# Fitting a nanobody to a bacterial GTP pyrophosphokinase

An arginine in a loop of the target, a bacterial GTP pyrophosphokinase, brings positive charge to a site that also holds a cluster of acidic side chains.

Target sequence: MSDLQRAIEIAVTAHRGQTRRDGTPYVLHPLRLMFSVESDNERIVAVLHDVVEDTSVSMDQLKSEGFTDEILAALALLTHDDGSSYEDYIDRIRPNPIARAVKLADLRDNSNLLEMPVLSEHDLTRAAKYHRAFMRLSEAT

Starting nanobody: QLQLVESGGGLVQAGGSMRLSCAASRNIYQDRLGWHRQAPGKQRELVAKIYQESTAYADSVKGRFTISRDNTKNTVYLQMNSLKVEDTAVYYCAAFDKEYIPTYWGQGTQVTVSS

This is the structural model for those sequences.
Amino acid sequence: MSDLQRAIEIAVTAHRGQTRRDGTPYVLHPLRLMFSVESDNERIVAVLHDVVEDTSVSMDQLKSEGFTDEILAALALLTHDDGSSYEDYIDRIRPNPIARAVKLADLRDNSNLLEMPVLSEHDLTRAAKYHRAFMRLSEAT
Amino acid sequence: QLQLVESGGGLVQAGGSMRLSCAASRNIYQDRLGWHRQAPGKQRELVAKIYQESTAYADSVKGRFTISRDNTKNTVYLQMNSLKVEDTAVYYCAAFDKEYIPTYWGQGTQVTVSS
């Protein structure tokens, strides 16, 4: 029932009014991810990946939209709201091929230091964390 | 680069209400913010989070607690109603990164709920 077009509609509505530091719409981030991944399931998960984490839309609401259990499982893995360590979060993602592909794209998009007008020591620490996560997810199993 | 200072804690009877405030050292509209609590002998747990217009709550506080912000005052609030003895804890304001890992912490404010 639910397809990529419906996922885009949900993401655009859910992220309405959210902005990045430069004032541009936040929704441009999940849209860039969607364009950077390959399969329809990956694109659906990419465009929705921050919807549960950053908006009032719940996993139950996404289930009621008719997204498959495969899509919902990947979205749940990408949602980090249980207090676990970042390393444990990344390790849970690693064996799921859809969640892994989307998180790799997410890390790539979030690691573009050239978009930052000022680099603080905190920004560099965060970049190192993202690089470690990227390498961990890129390892052959 | 971000300082967070909590206030508003204290002693309250069960069933009562209390509002915690978290003053930030700069504009926080773009920040992911929330409240954690730590009861004696327990781990810190997330209570509520806010990002721009969106909020979420731990199941144990849904319907009783409300997180909000006033961006003109650089302040985040936690309104706590229908307080229970088990809500007794030190409450911490925190900022998160995009992966919801806490990056800045306040010093904490004690909330004690007496029966």

Every structure and every effect on binding here comes from computation, not experiment. Numbering runs sequentially along each chain rather than following an antibody scheme. Each step mutates the parent sequence, meaning the best binder so far.

## CDR3 and its charged surroundings

Step 1. The binder's Ile101 rests against target His80. Is aspartate in place of Ile101 predicted to impair binding?

Result: No, predicted binding improves, and the mutation is kept. Asp101 only grazes target Tyr86 and Lys129, while binder Lys98 gains a salt bridge to target Asp54. A small polar residue may let the loop settle better.

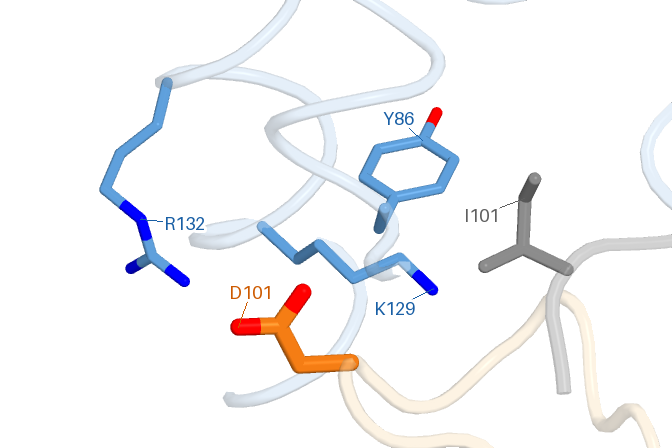
Aspartate (orange) in place of Ile101 (gray), with target Tyr86, Lys129 and Arg132 in blue. Dashes in these pictures mark polar contacts in a single prediction; only those that persist from model to model count as bonds in the text.

Step 2. Binder Glu99 now forms a salt bridge with target Arg21. Is lysine in place of Glu99 worth pursuing?

Result: No, it is predicted to bind worse. Lys99 pairs with target Asp50 and Asp106, but binder Lys98 loses its bridges to target Glu53 and Asp54. The adjacent lysines may compete for the acidic cluster.

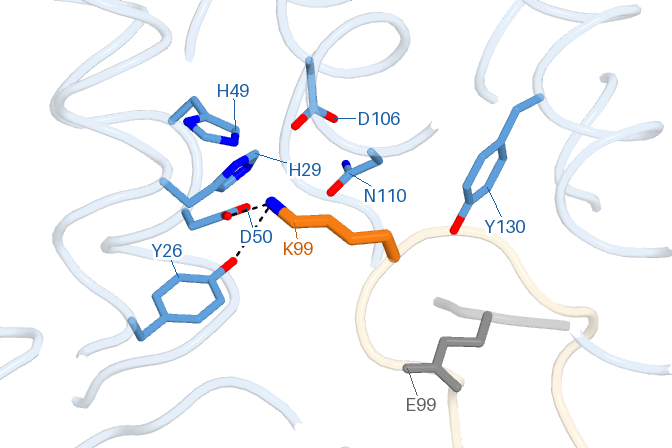
Lysine in place of Glu99, with target His49, Asp50 and Asp106.

## The edge of CDR2

Step 3. Binder Thr55 brushes target Ser56. Does arginine in place of Thr55 leave binding better or worse than in the parent sequence?

Result: Worse, by prediction. Arginine makes the same faint contact, and binder Lys98 loses its bridge to target Glu53, for no evident local reason.

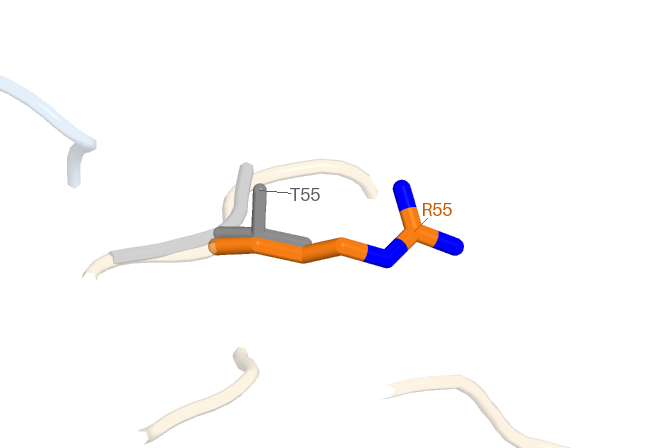
Arginine in place of binder Thr55, with no target residue near enough to draw.

Step 4. Binder Ser54 hydrogen-bonds to target Gln18 and lies against target Thr55. Does histidine in place of Ser54 impair binding?

Result: Yes, modelled binding is impaired. Histidine bonds to the backbone of target Ala14, but binder Gln52 stops packing against target Gln18, among other losses. The ring probably crowds its neighbours.

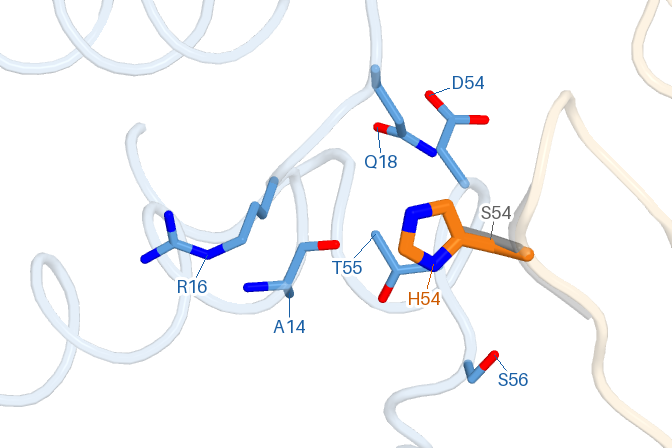
Histidine in place of Ser54, with target Ala14, Gln18 and Thr55.

## The middle of CDR3

Step 5. Binder Glu99 pairs with target Arg21, and binder Asp101 skims target Tyr86 and Lys129. Is a variant with tryptophan in place of Glu99 and glutamine in place of Asp101 worth pursuing?

Result: No, it is predicted to bind far worse. It has no reliable placement on the target, so contacts offer no explanation, and neither mutation can be blamed alone.

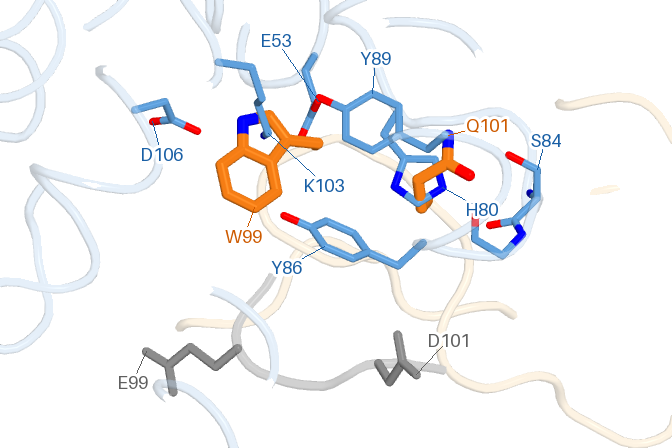
Tryptophan in place of Glu99 and glutamine in place of Asp101, overlaid on the earlier pose with target His80, Tyr86 and Lys103.

Step 6. Binder Tyr100 leans on target His122. With aspartate in place of Tyr100, does the nanobody bind the target better or worse than the parent sequence does?

Result: Worse, as computed. Asp100 bridges to target Lys103 but sits near target Glu53 and Asp106, and binder Lys98 loses two salt bridges. Repulsion between the acids and loss of the ring probably both contribute.

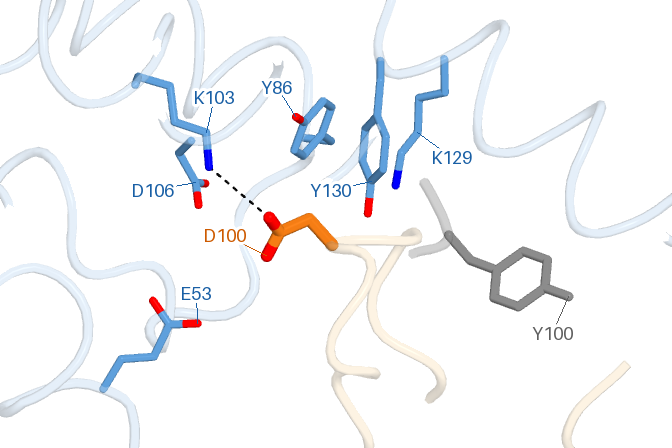
Aspartate in place of Tyr100, with target Glu53, Lys103 and Asp106.

## CDR2 along the target loop

Step 7. Binder Gln52 lies against target Gln18 and hydrogen-bonds to the backbone of target Thr19. Does serine in place of Gln52 impair binding?

Result: Yes, predicted binding is greatly impaired. Serine bonds to the backbone of target Gly17 instead, the nanobody shifts, and its Lys98 loses two bridges. Glutamine's reach seems to keep the partners aligned.

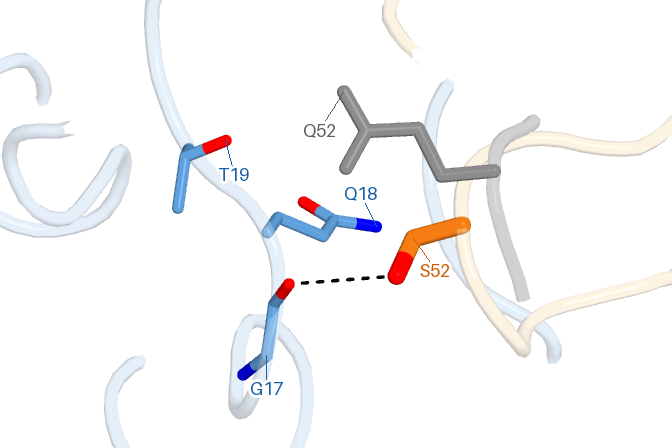
Serine in place of Gln52, with target Gly17, Gln18 and Thr19.

## CDR3 against the target helices

Step 8. Binder Asp101 has only glancing contact with target Tyr86 and Lys129. Is serine in place of Asp101 worth pursuing?

Result: Not for binding, which is predicted to be about unchanged, so aspartate stays. Serine grazes the same residues, suggesting that replacing isoleucine matters more than adding charge.

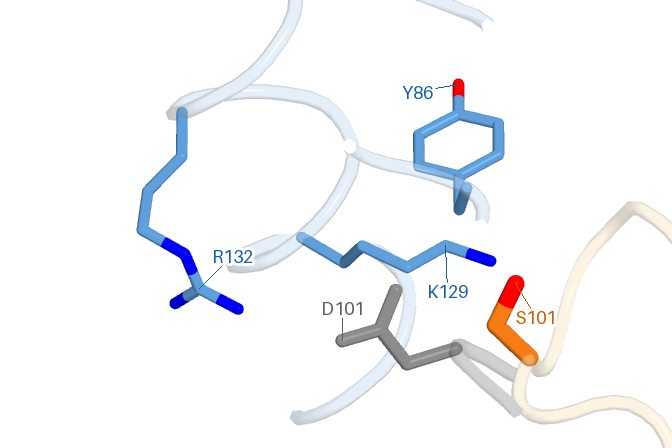
Serine in place of Asp101, with target Tyr86, Lys129 and Arg132.

Step 9. Binder Lys98 forms salt bridges with target Asp50, Glu53 and Asp54. Is binding better or worse with threonine in place of Lys98?

Result: Worse, in the model. Threonine holds no lasting contact, presumably lacking both the length and the charge to engage these acids.

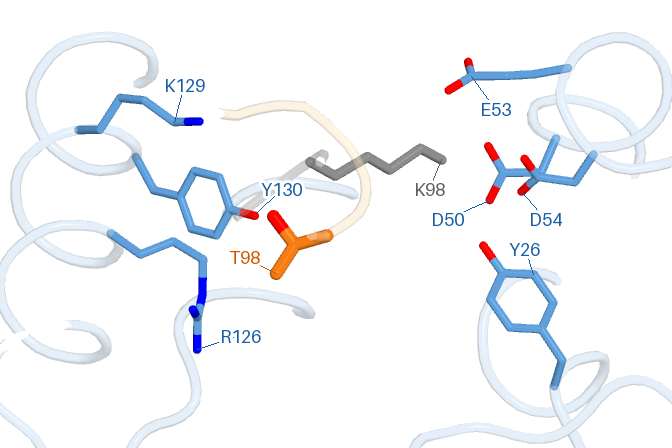
Threonine in place of Lys98, with target Asp50, Glu53 and Asp54.

Step 10. Binder Pro102 has no regular partner on the target. Does glutamate in place of Pro102 impair binding?

Result: No, computed binding improves, and this becomes the parent sequence. Glu102 hydrogen-bonds to target His122, while binder Gln30 and Arg32 gain contacts and Lys49 loses some. The new bond, which proline's side chain cannot make, plausibly helps.

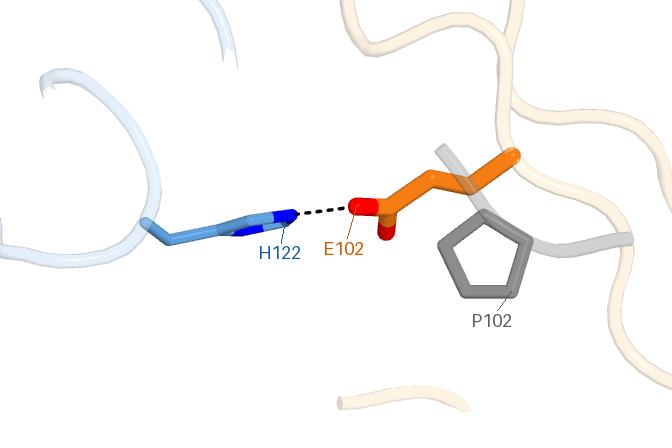
Glutamate in place of Pro102, with target His122.

Step 11. Binder Tyr104 makes no persistent contact with the target. Is asparagine in place of Tyr104 worth pursuing?

Result: Not for binding; the prediction is about the same, and tyrosine stays. Asparagine finds no partner either.

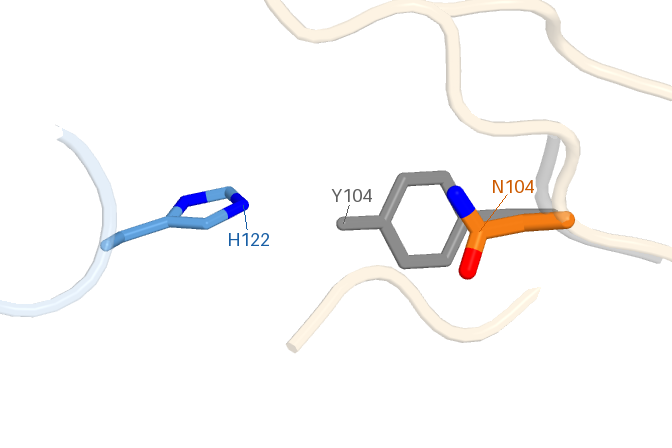
Asparagine in place of Tyr104, with target His122.

## Around the target's Gln18 and Arg21

Step 12. Binder Tyr51 sits against target Gln18 and Asp54. Does asparagine in place of Tyr51 leave binding better or worse?

Result: Far worse, by prediction. Asparagine still touches target Asp54 and bonds to the backbone of target Glu53, but the nanobody moves and its Gln52 lets go of target Thr19. The broad ring likely braces CDR2.

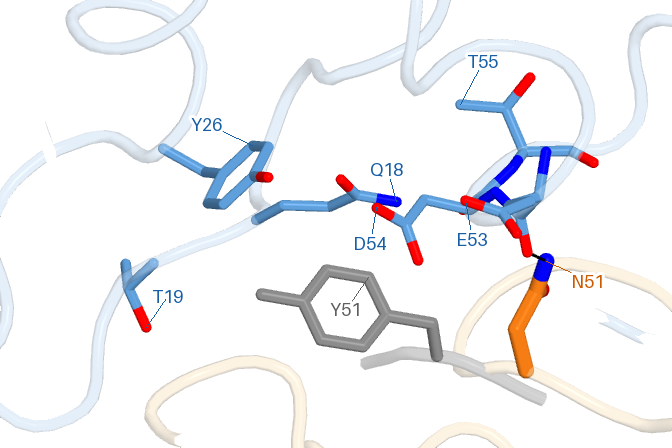
Asparagine in place of Tyr51, with target Gln18, Glu53 and Asp54.

Step 13. Binder Glu99 bridges to target Arg21, and its backbone bonds to target Arg126. Does leucine in place of Glu99 impair binding?

Result: No, modelled binding improves, and leucine is carried forward. It packs against Arg21 while its backbone bonds to target Arg126 and Tyr130. Nonpolar contact with arginine may be worth more here than a salt bridge, which requires both charges to shed water.

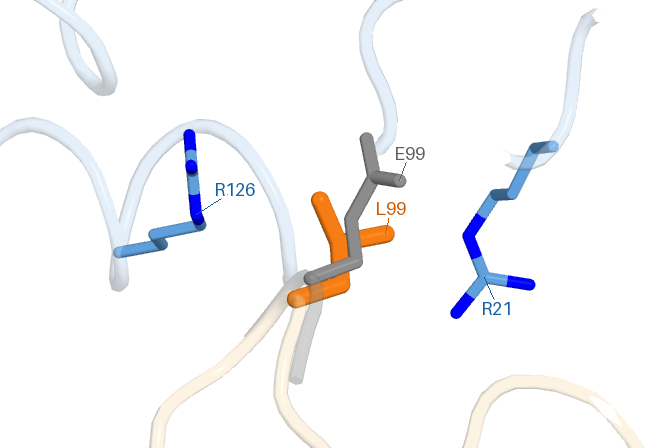
Leucine in place of Glu99, with target Arg21 and Arg126.

Step 14. Neither Leu33 nor Glu53 of the binder consistently touches the target. Is a variant with valine in place of Leu33 and glutamine in place of Glu53 worth pursuing?

Result: Yes, it is predicted to bind better, and both mutations are kept. Gln53 bonds to the backbone of target Gly17, Val33 has no partner, and binder Asp31 gains a bridge to target Arg21. The new bonds may explain the gain, but neither mutation is tested alone.

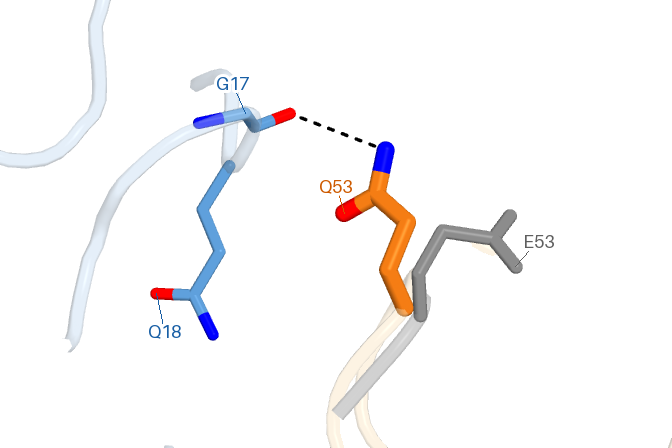
Glutamine in place of binder Glu53, with target Gly17 and Gln18.

## From CDR3 to CDR1

Step 15. Binder Tyr104 now just reaches target His122. Is binding better or worse with glutamine in place of Tyr104?

Result: Neither; predicted binding looks about equal, and the parent sequence stands. The faint contact and binder Asp31's salt bridge disappear, so both seem dispensable.

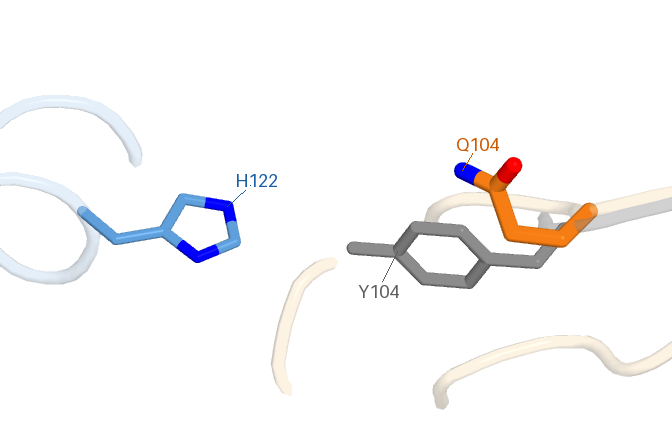
Glutamine in place of Tyr104, with target His122.

Step 16. Binder Leu99 rests on target Arg21. Does valine in place of Leu99 impair binding?

Result: No, computed binding is left about intact, though leucine stays. Valine keeps the backbone bond to target Arg126 without the Arg21 packing. Leucine's advantage may therefore lie more in shedding charge than in that packing.

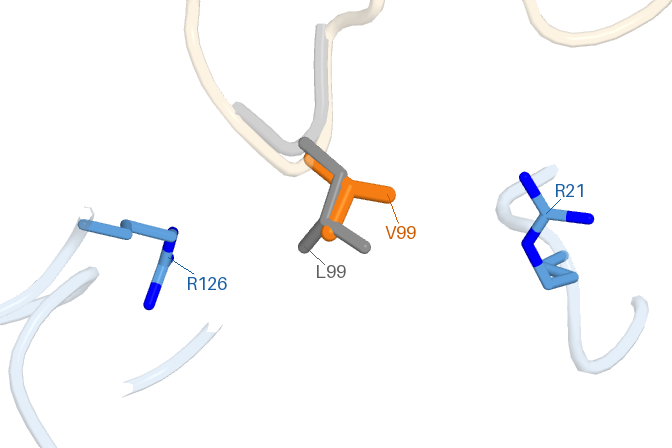
Valine in place of Leu99, with target Arg21 and Arg126.

Step 17. Binder Arg32 forms salt bridges with target Glu53 and Asp54. Is tyrosine in place of Arg32 worth pursuing?

Result: No, it is expected to bind far worse. Tyrosine still lies against target Glu53 but makes neither bridge, and a new bridge from binder Lys98 does not compensate. Positive charge appears important here.

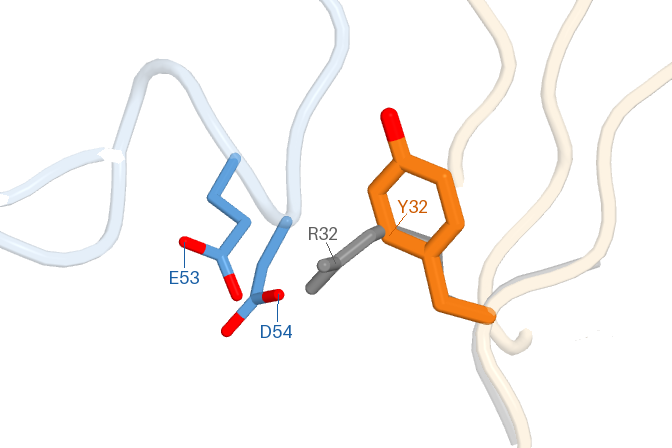
Tyrosine in place of Arg32, with target Glu53 and Asp54.

## The whole interface

The best design comes from step 14. It carries Val33, Gln53, Leu99, Asp101 and Glu102, and is predicted to bind far better than the start.

Final nanobody: QLQLVESGGGLVQAGGSMRLSCAASRNIYQDRVGWHRQAPGKQRELVAKIYQQSTAYADSVKGRFTISRDNTKNTVYLQMNSLKVEDTAVYYCAAFDKLYDETYWGQGTQVTVSS

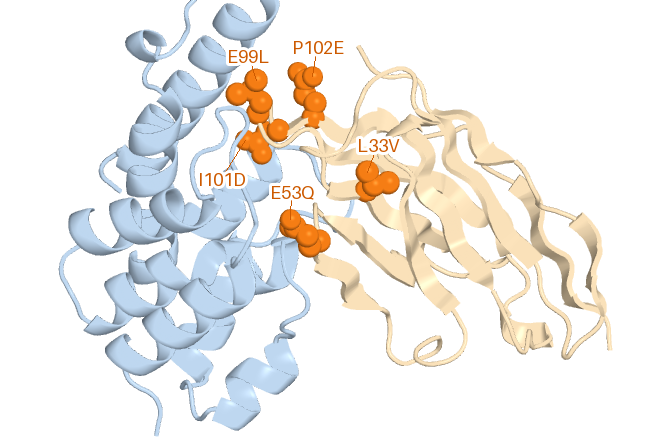
The final complex, with the target pale blue, the binder pale orange and side chains that differ from the start as orange spheres.

The predictions favor long, positive side chains at binder positions 32 and 98, facing the acids around target Asp54. Beside target Gln18 and Thr19, they favor a binder with an aromatic ring at 51, glutamine's reach at 52 and a small serine at 54. In CDR3 they prefer a modest aliphatic residue at 99, tyrosine at 100, a small polar residue at 101 and glutamate at 102 to meet target His122, while position 104 tolerates polar replacements.

They disfavor uncharged residues at binder positions 32 and 98, shorter ones at 51 and 52, bulkier ones at 54 and 55, lysine at 99 and aspartate at 100.